Q: The target is an ester cyclase from a Chloroflexota bacterium.

Target sequence: MPSLARARGREGESEMSAEENKALIRRVTEEVFSQGKTEAIDRYYAPNWVLHDAPPNAGESRDALKQVLNVIRGGFPDVRARIDLIVAEGDLVAYHTISEGTHTKEYFGVAPTGKRVTLRQLNIDRIRDGKIVESWSESFGQGFHYQLTGKAPPVPAAAR

Starting binder: SEERDRVIRAARAVARLSLESENSDLPLALAAMLLIGEKSAEDADEYEEIVESSSSPDEAAERLRAYRRSQ

The predicted pose of the binder on its target:
Amino acid sequence: MPSLARARGREGESEMSAEENKALIRRVTEEVFSQGKTEAIDRYYAPNWVLHDAPPNAGESRDALKQVLNVIRGGFPDVRARIDLIVAEGDLVAYHTISEGTHTKEYFGVAPTGKRVTLRQLNIDRIRDGKIVESWSESFGQGFHYQLTGKAPPVPAAAR
Amino acid sequence: SEERDRVIRAARAVARLSLESENSDLPLALAAMLLIGEKSAEDADEYEEIVESSSSPDEAAERLRAYRRSQ
């Protein structure tokens, strides 16, 4: 069945594009998610980027992504992410990230606890014209606030 | 939708295998295909059944490979 086969054997362009796409995702993970350079999001993500199936309290825009990452780094200034599994095919990259940090600053009203937190995620990005145009992301386990308190984070009254 | 929620649940179950199995590329690829809509809800149900009924992550991954080959 189907699959077709992507028979691409000689279509080199597809193979090169997959490796270039993986390299892009590795750069984004390092610059944005490990080094905290959230201003680089505008260079790596398309203006109309979409995050599919976003949780109710998560924004779907580049600015919302910057805000979420800045809030996380505000509580966990040493937060970093690394990729331990990555595959690419066509214009898609699927990869796992492991994000971890230490709770050394206030986070959603919780005073610093010194706890280490770790979150693993499956991420899929579609890349067109050198930019991420849409993403899917699913987390394994509980988010950072739950790891600190045993409870989900509060939802801001104006967020929804 | 309820159907979409079932697909997402299956994708999470399959993706968890990619953290635990020796041959992690296939579970990762299948979870990705579920999330982006390239697999049917029937496939999602079968993938989840395979994961739940297998005795180990590597057995689950091998059964997923066999199921995919039968498609």

A: All structures and binding outcomes here are computed, not measured.

Q: The first step is M33E, in the binder's second helix. The starting design has no reliable pose, so M33 has no assignable contacts. Does M33E confer improved recognition of the target?

A: Yes, predicted recognition improves greatly, and this becomes the reference. E33 makes no lasting target contact, so contacts don't explain the gain. Removing a hydrophobic side chain may discourage competing arrangements.

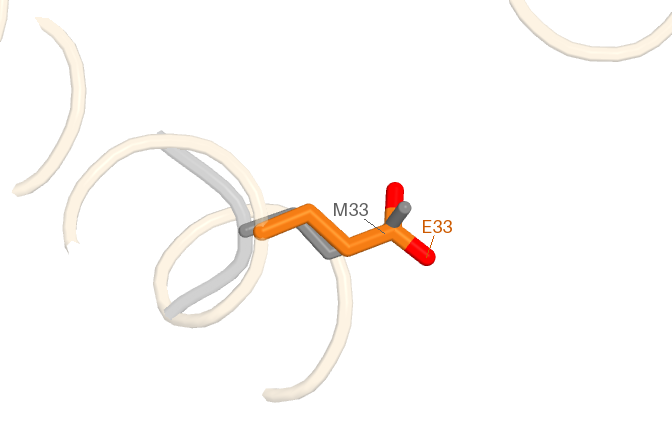
Binder mutation M33E, with no target residue near enough to draw; close-ups show old side chains gray, new ones orange and target residues blue. Here and below, any dashes link polar atoms that lie close in one sampled model; the description keeps to bonds found in a majority of the models.

Q: Next is R4P/A32N/L35M/I36L. Binder R4 forms a salt bridge with target D53, A32 meets target I124, and I36 meets target W136. Binder L35 lies against target L122, I124, W136 and E138, with a backbone hydrogen bond to W136. Might this variant bind more poorly?

A: Yes, much poorer binding is expected, with no dependable pose. Proline removes a charge and may disturb the first helix, while asparagine puts a polar group against a hydrophobic surface. No single mutation can be blamed.

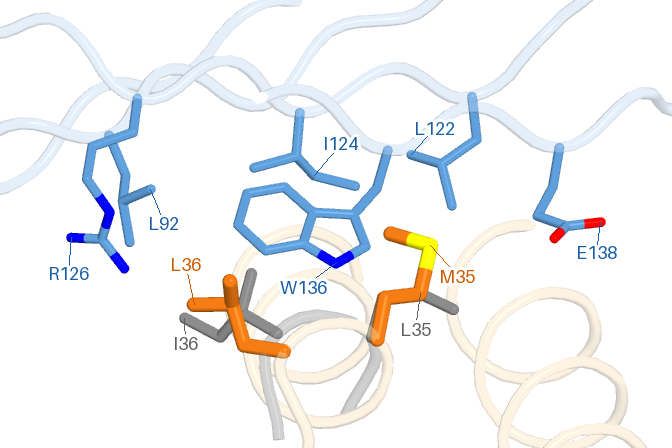
L35M and I36L overlaid on the earlier pose, near target L122, I124, W136 and E138.

Q: In R12T/S18T/L19W/I36F, binder R12 pairs with target E138, hydrogen-bonds to the S139 backbone and touches F140. Binder S18 hydrogen-bonds to target H96, L19 contacts target L85, H96 and R120, and I36 meets target W136. Is binding preserved?

A: No, predicted binding falls sharply and the pose becomes uncertain. Threonine lacks arginine's reach and charge, and the aromatic rings may crowd the interface.

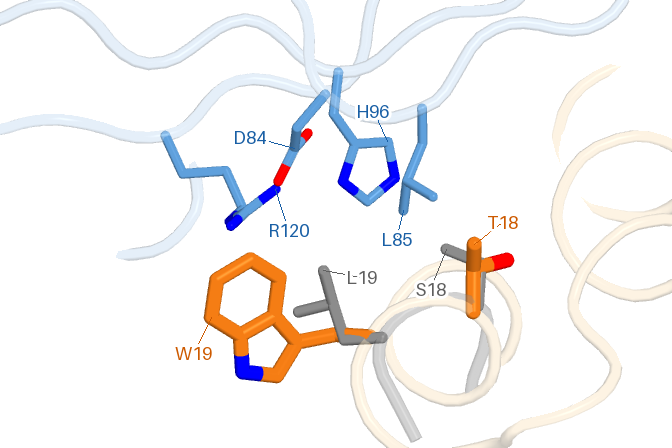
L19W and S18T overlaid on the earlier pose, near target L85, H96 and R120.

Q: Binder A15, in the first helix, rests against target L122 and F140. Tell me whether A15I affects binding.

A: It seems to: modelled binding weakens greatly, and no clear pose emerges. Isoleucine branches right beside the backbone, which may put bulk where this contact cannot accommodate it.

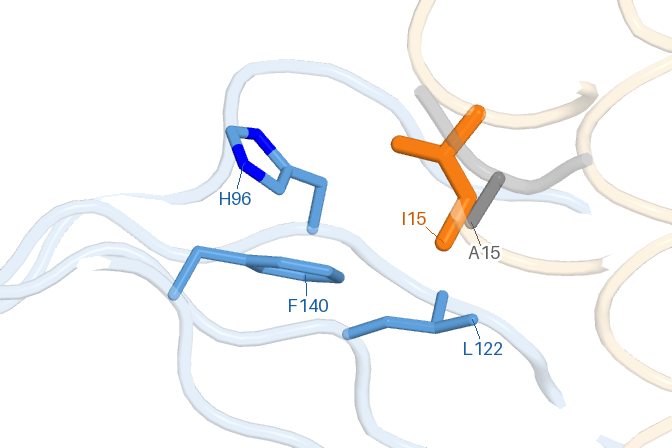
A15I with target H96, L122 and F140.

Q: Binder D25, in the second helix, touches target V87. Does D25W confer improved recognition?

A: No, predicted recognition is far worse, without a reliable pose. Tryptophan may be too large here, or the helix may miss aspartate, which often stabilizes a helix's first turn.

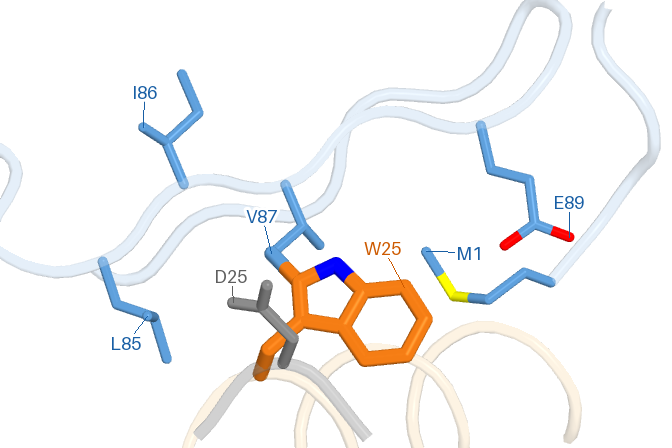
D25W with target L85, I86, V87 and E89.

Q: Consider R16M/D25T/A29I/L35N. Binder R16 leans on target F140, D25 touches target V87, and A29 just grazes it. Binder L35 sits against target L122, I124, W136 and E138. Might this variant bind more poorly?

A: Yes, far poorer binding is expected, and the binder cannot be placed with confidence. Asparagine would suit leucine's largely hydrophobic surroundings badly, though the other mutations may contribute.

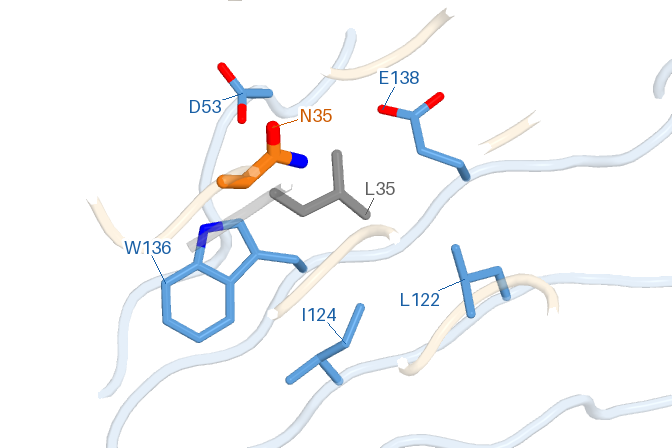
L35N overlaid on the earlier pose, near target L122, I124, W136 and E138.

Q: R12Q changes only the binder arginine that engages target E138, S139 and F140. Is binding preserved?

A: No, predicted binding is reduced. Q12 keeps the hydrogen bond to the target's S139 backbone and the F140 contact, but the E138 salt bridge goes, and binder A15 loses target L122. The positive charge probably helps seat the first helix.

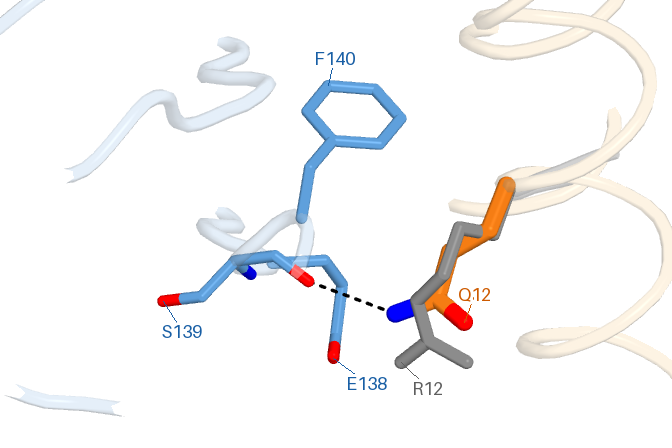
R12Q with target E138, S139 and F140.

Q: Now I8V/A15F/S18N/E52R. Binder I8 contacts target D53 and E138, A15 meets target L122 and F140, and S18 hydrogen-bonds to target H96. Binder E52, in the third helix, has no consistent target contact. Tell me whether this affects binding.

A: It seems to: predicted binding improves, and all these mutations join M33E in the new reference. F15 reaches target H96 as well as L122 and F140, and N18 lies against target L85. V8 only brushes target E138, and R52 has no lasting contact.

Elsewhere, binder R12 fits closer against target E138, L28 gains target Y95, and L19 gains target F140 while losing R120. A flat ring may fill space at position 15 that branched isoleucine could not, but this step does not isolate it.

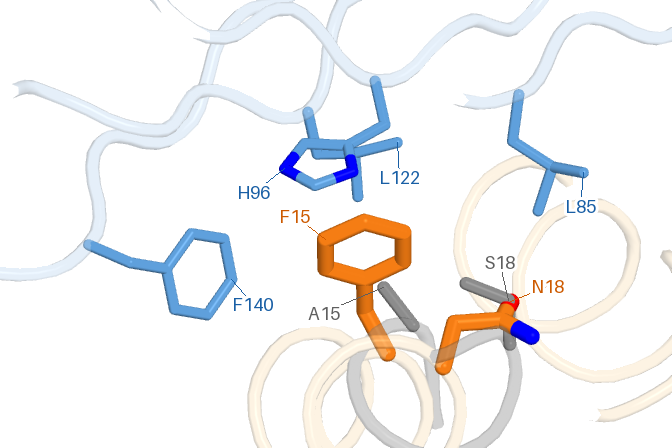
A15F and S18N with target L85, H96, L122 and F140.

Q: Binder L35 now contacts target L122, I124 and E138, with its backbone hydrogen bond to W136. Does L35Y confer improved recognition?

A: No, computed recognition worsens greatly, leaving no trustworthy pose. The site probably fits leucine too closely to admit a long, rigid ring.

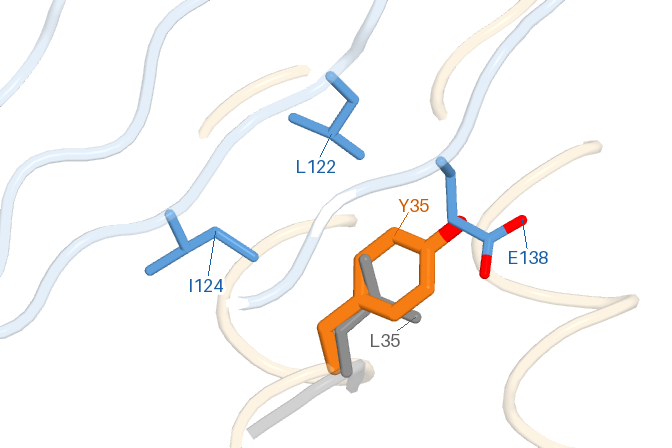
L35Y overlaid on the earlier pose, near target L122, I124 and E138.

Q: Take F15A/L28F/I36E/R63K. Binder F15 covers target H96, L122 and F140, while L28 nestles among target L85, I86, V87, A94 and Y95. Binder I36 meets target I124 and W136; R63, in the fourth helix, has no regular contact. Might this variant bind more poorly?

A: Yes, much poorer binding is expected, with the pose unresolved. Losing a ring at 15, enlarging 28 and placing a charge against hydrophobic residues at 36 could each hurt.

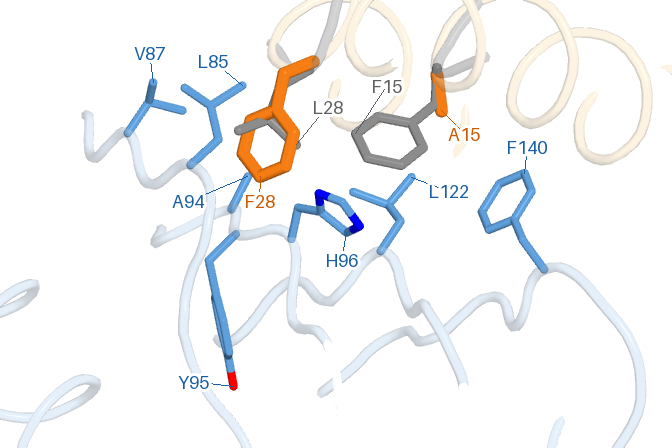
L28F and F15A overlaid on the earlier pose, near target L85, V87, A94, H96, L122 and F140.

Q: In V8F/F15N/L19F/L28M, binder V8 brushes target E138, L19 touches target F140, and F15 and L28 have the contacts just described. Is binding preserved?

A: No, it is predicted to drop steeply. Binder F8 meets target D53, N15 keeps its neighbours and hydrogen-bonds to target H96, F19 adds target H96 and R120, and M28 adds target H96 and L122.

However, the hydrogen bonds from binder R12 to target S139 and binder L35 to target W136 vanish, as does binder R16's contact with target F140. The new contacts may come at the price of shifting both helices.

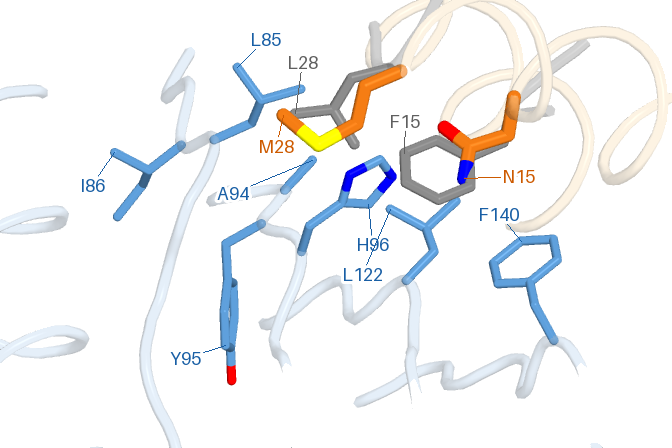
L28M and F15N with target L85, A94, H96, L122 and F140.

Q: V8L/F15A/N18S/L28F revisits binder V8, F15 and L28, along with N18, which rests on target L85. Tell me whether it affects binding.

A: It seems to: modelled binding weakens greatly. Binder L8 contacts target E138, A15 retains only target F140, and S18 hardly reaches target L85. F28 gains target H96 and L122 but loses I86.

Binder L35 gains contact with target W136, yet the hydrogen bonds to W136 and S139 disappear again, and binder L19 leaves target F140. The ring at 28 apparently cannot stand in for the one at 15.

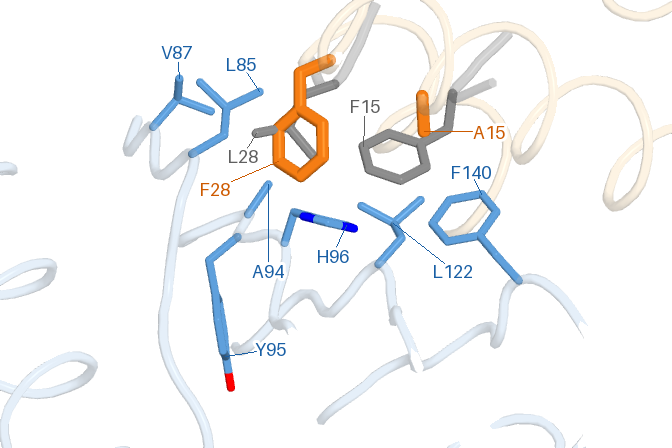
L28F and F15A with target L85, V87, A94, H96, L122 and F140.

Q: Next comes N18P/L28Q/A32M/I36V. Binder N18 touches target L85, L28 spans target L85 to V87, A94 and Y95, A32 meets target I124, and I36 meets both I124 and W136. Does this confer improved recognition?

A: No, predicted recognition is much worse, with no convincing pose. Proline may break the first helix, glutamine makes a hydrophobic contact polar, and methionine may overfill alanine's space. Their effects cannot be separated.

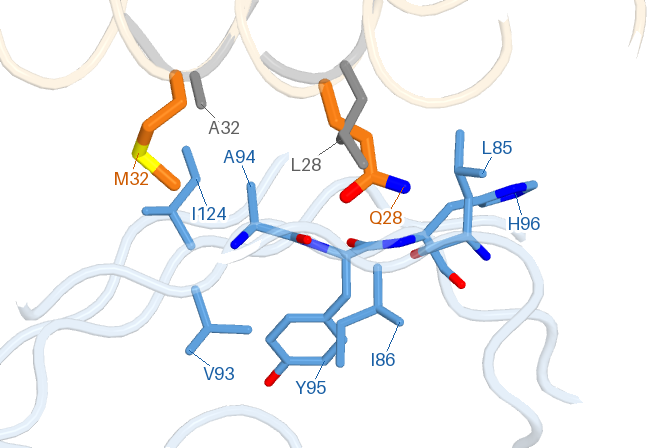
L28Q and A32M overlaid on the earlier pose, near target L85, I86, A94, Y95 and I124.

Q: N18S alone restores serine where the binder meets target L85. Might this variant bind more poorly?

A: Yes, poorer binding is expected. S18 only skims target L85, which binder S24 now touches. Binder R16 and L19 lose target F140, and R12 fits less closely against target E138. Asparagine's extra reach seems to help position the first helix, at least alongside F15.

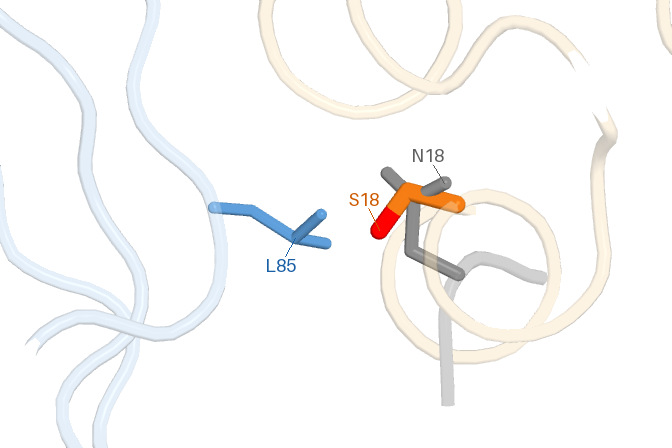
N18S with target L85.

Q: L28F alone replaces the binder leucine among target L85, I86, V87, A94 and Y95. Is binding preserved?

A: No, predicted binding is greatly reduced. F28 again trades target I86 for H96 and L122. Binder N18 loses target L85, R16 loses target F140, and R12 loosens against target E138. The ring probably nudges the first helix aside, and this mutation could account for much of the loss in the earlier combinations containing it.

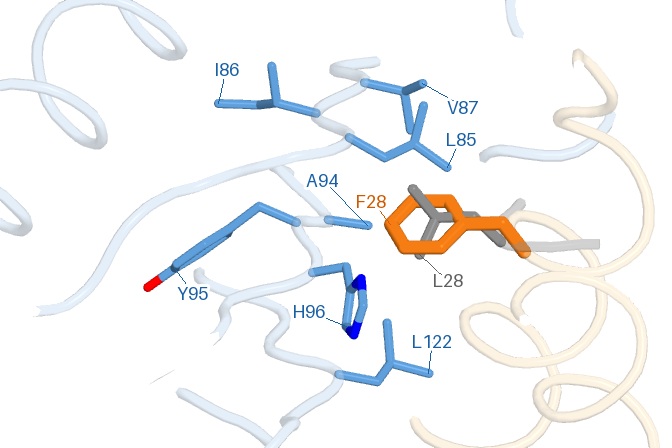
L28F with target L85, I86, V87, A94, Y95, H96 and L122.

Q: In R4Q/R12M/F15H/D25I, binder R4 and R12 form salt bridges with target D53 and E138, F15 covers target H96, L122 and F140, and D25 touches target V87. Tell me whether this affects binding.

A: It seems to: computed binding weakens sharply, and the pose is no longer dependable. Removing both salt bridges is a likely cause, though the more polar ring at 15 and the loss of aspartate at 25 may also matter.

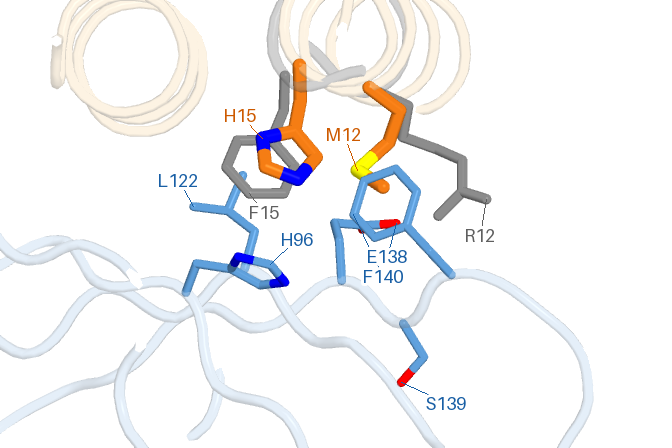
R12M and F15H overlaid on the earlier pose, near target H96, L122, E138, S139 and F140.

Q: Which design is best overall?

A: The reference carrying I8V/A15F/S18N/M33E/E52R. It has a confidently modelled interface and is predicted to bind far better than the start.

Final binder: SEERDRVVRAARAVFRLNLESENSDLPLALAAELLIGEKSAEDADEYEEIVRSSSSPDEAAERLRAYRRSQ

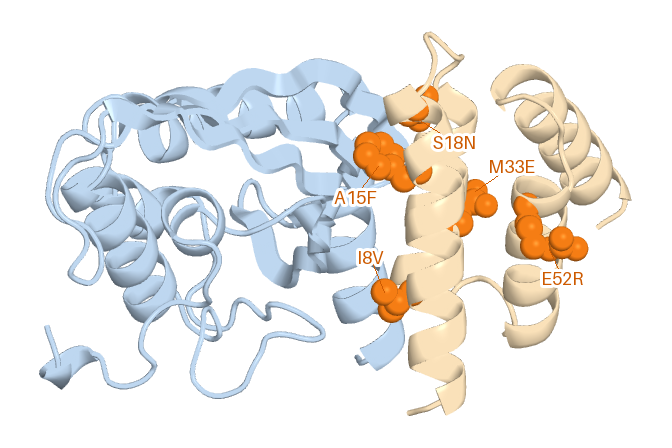
The final complex, with the target pale blue, the binder pale orange and side chains that differ from the start as orange spheres.

Q: What does this target want from a binder?

A: The predictions favor two helices lying across its strands. On the binder's second helix, they favor leucine at 28, against target L85 to V87, A94 and Y95, and leucine at 35, against target L122 and I124. Aspartate at 25 is preferred over tryptophan. Small A32 and hydrophobic I36 complete this face, though neither is tested alone. Glutamate at 33 beats methionine despite making no lasting contact.

On the first helix, they favor arginine at 12 for target E138 and asparagine at 18 beside target L85. The best design also has binder F15, R16 and L19 around target F140, and binder R4 paired with target D53, with their individual contributions unproven.

The predictions argue against aromatic rings at binder positions 25, 28 and 35, isoleucine at 15, and losing the charge at 12. Extra contacts at one position appear to be a poor trade when they displace those elsewhere.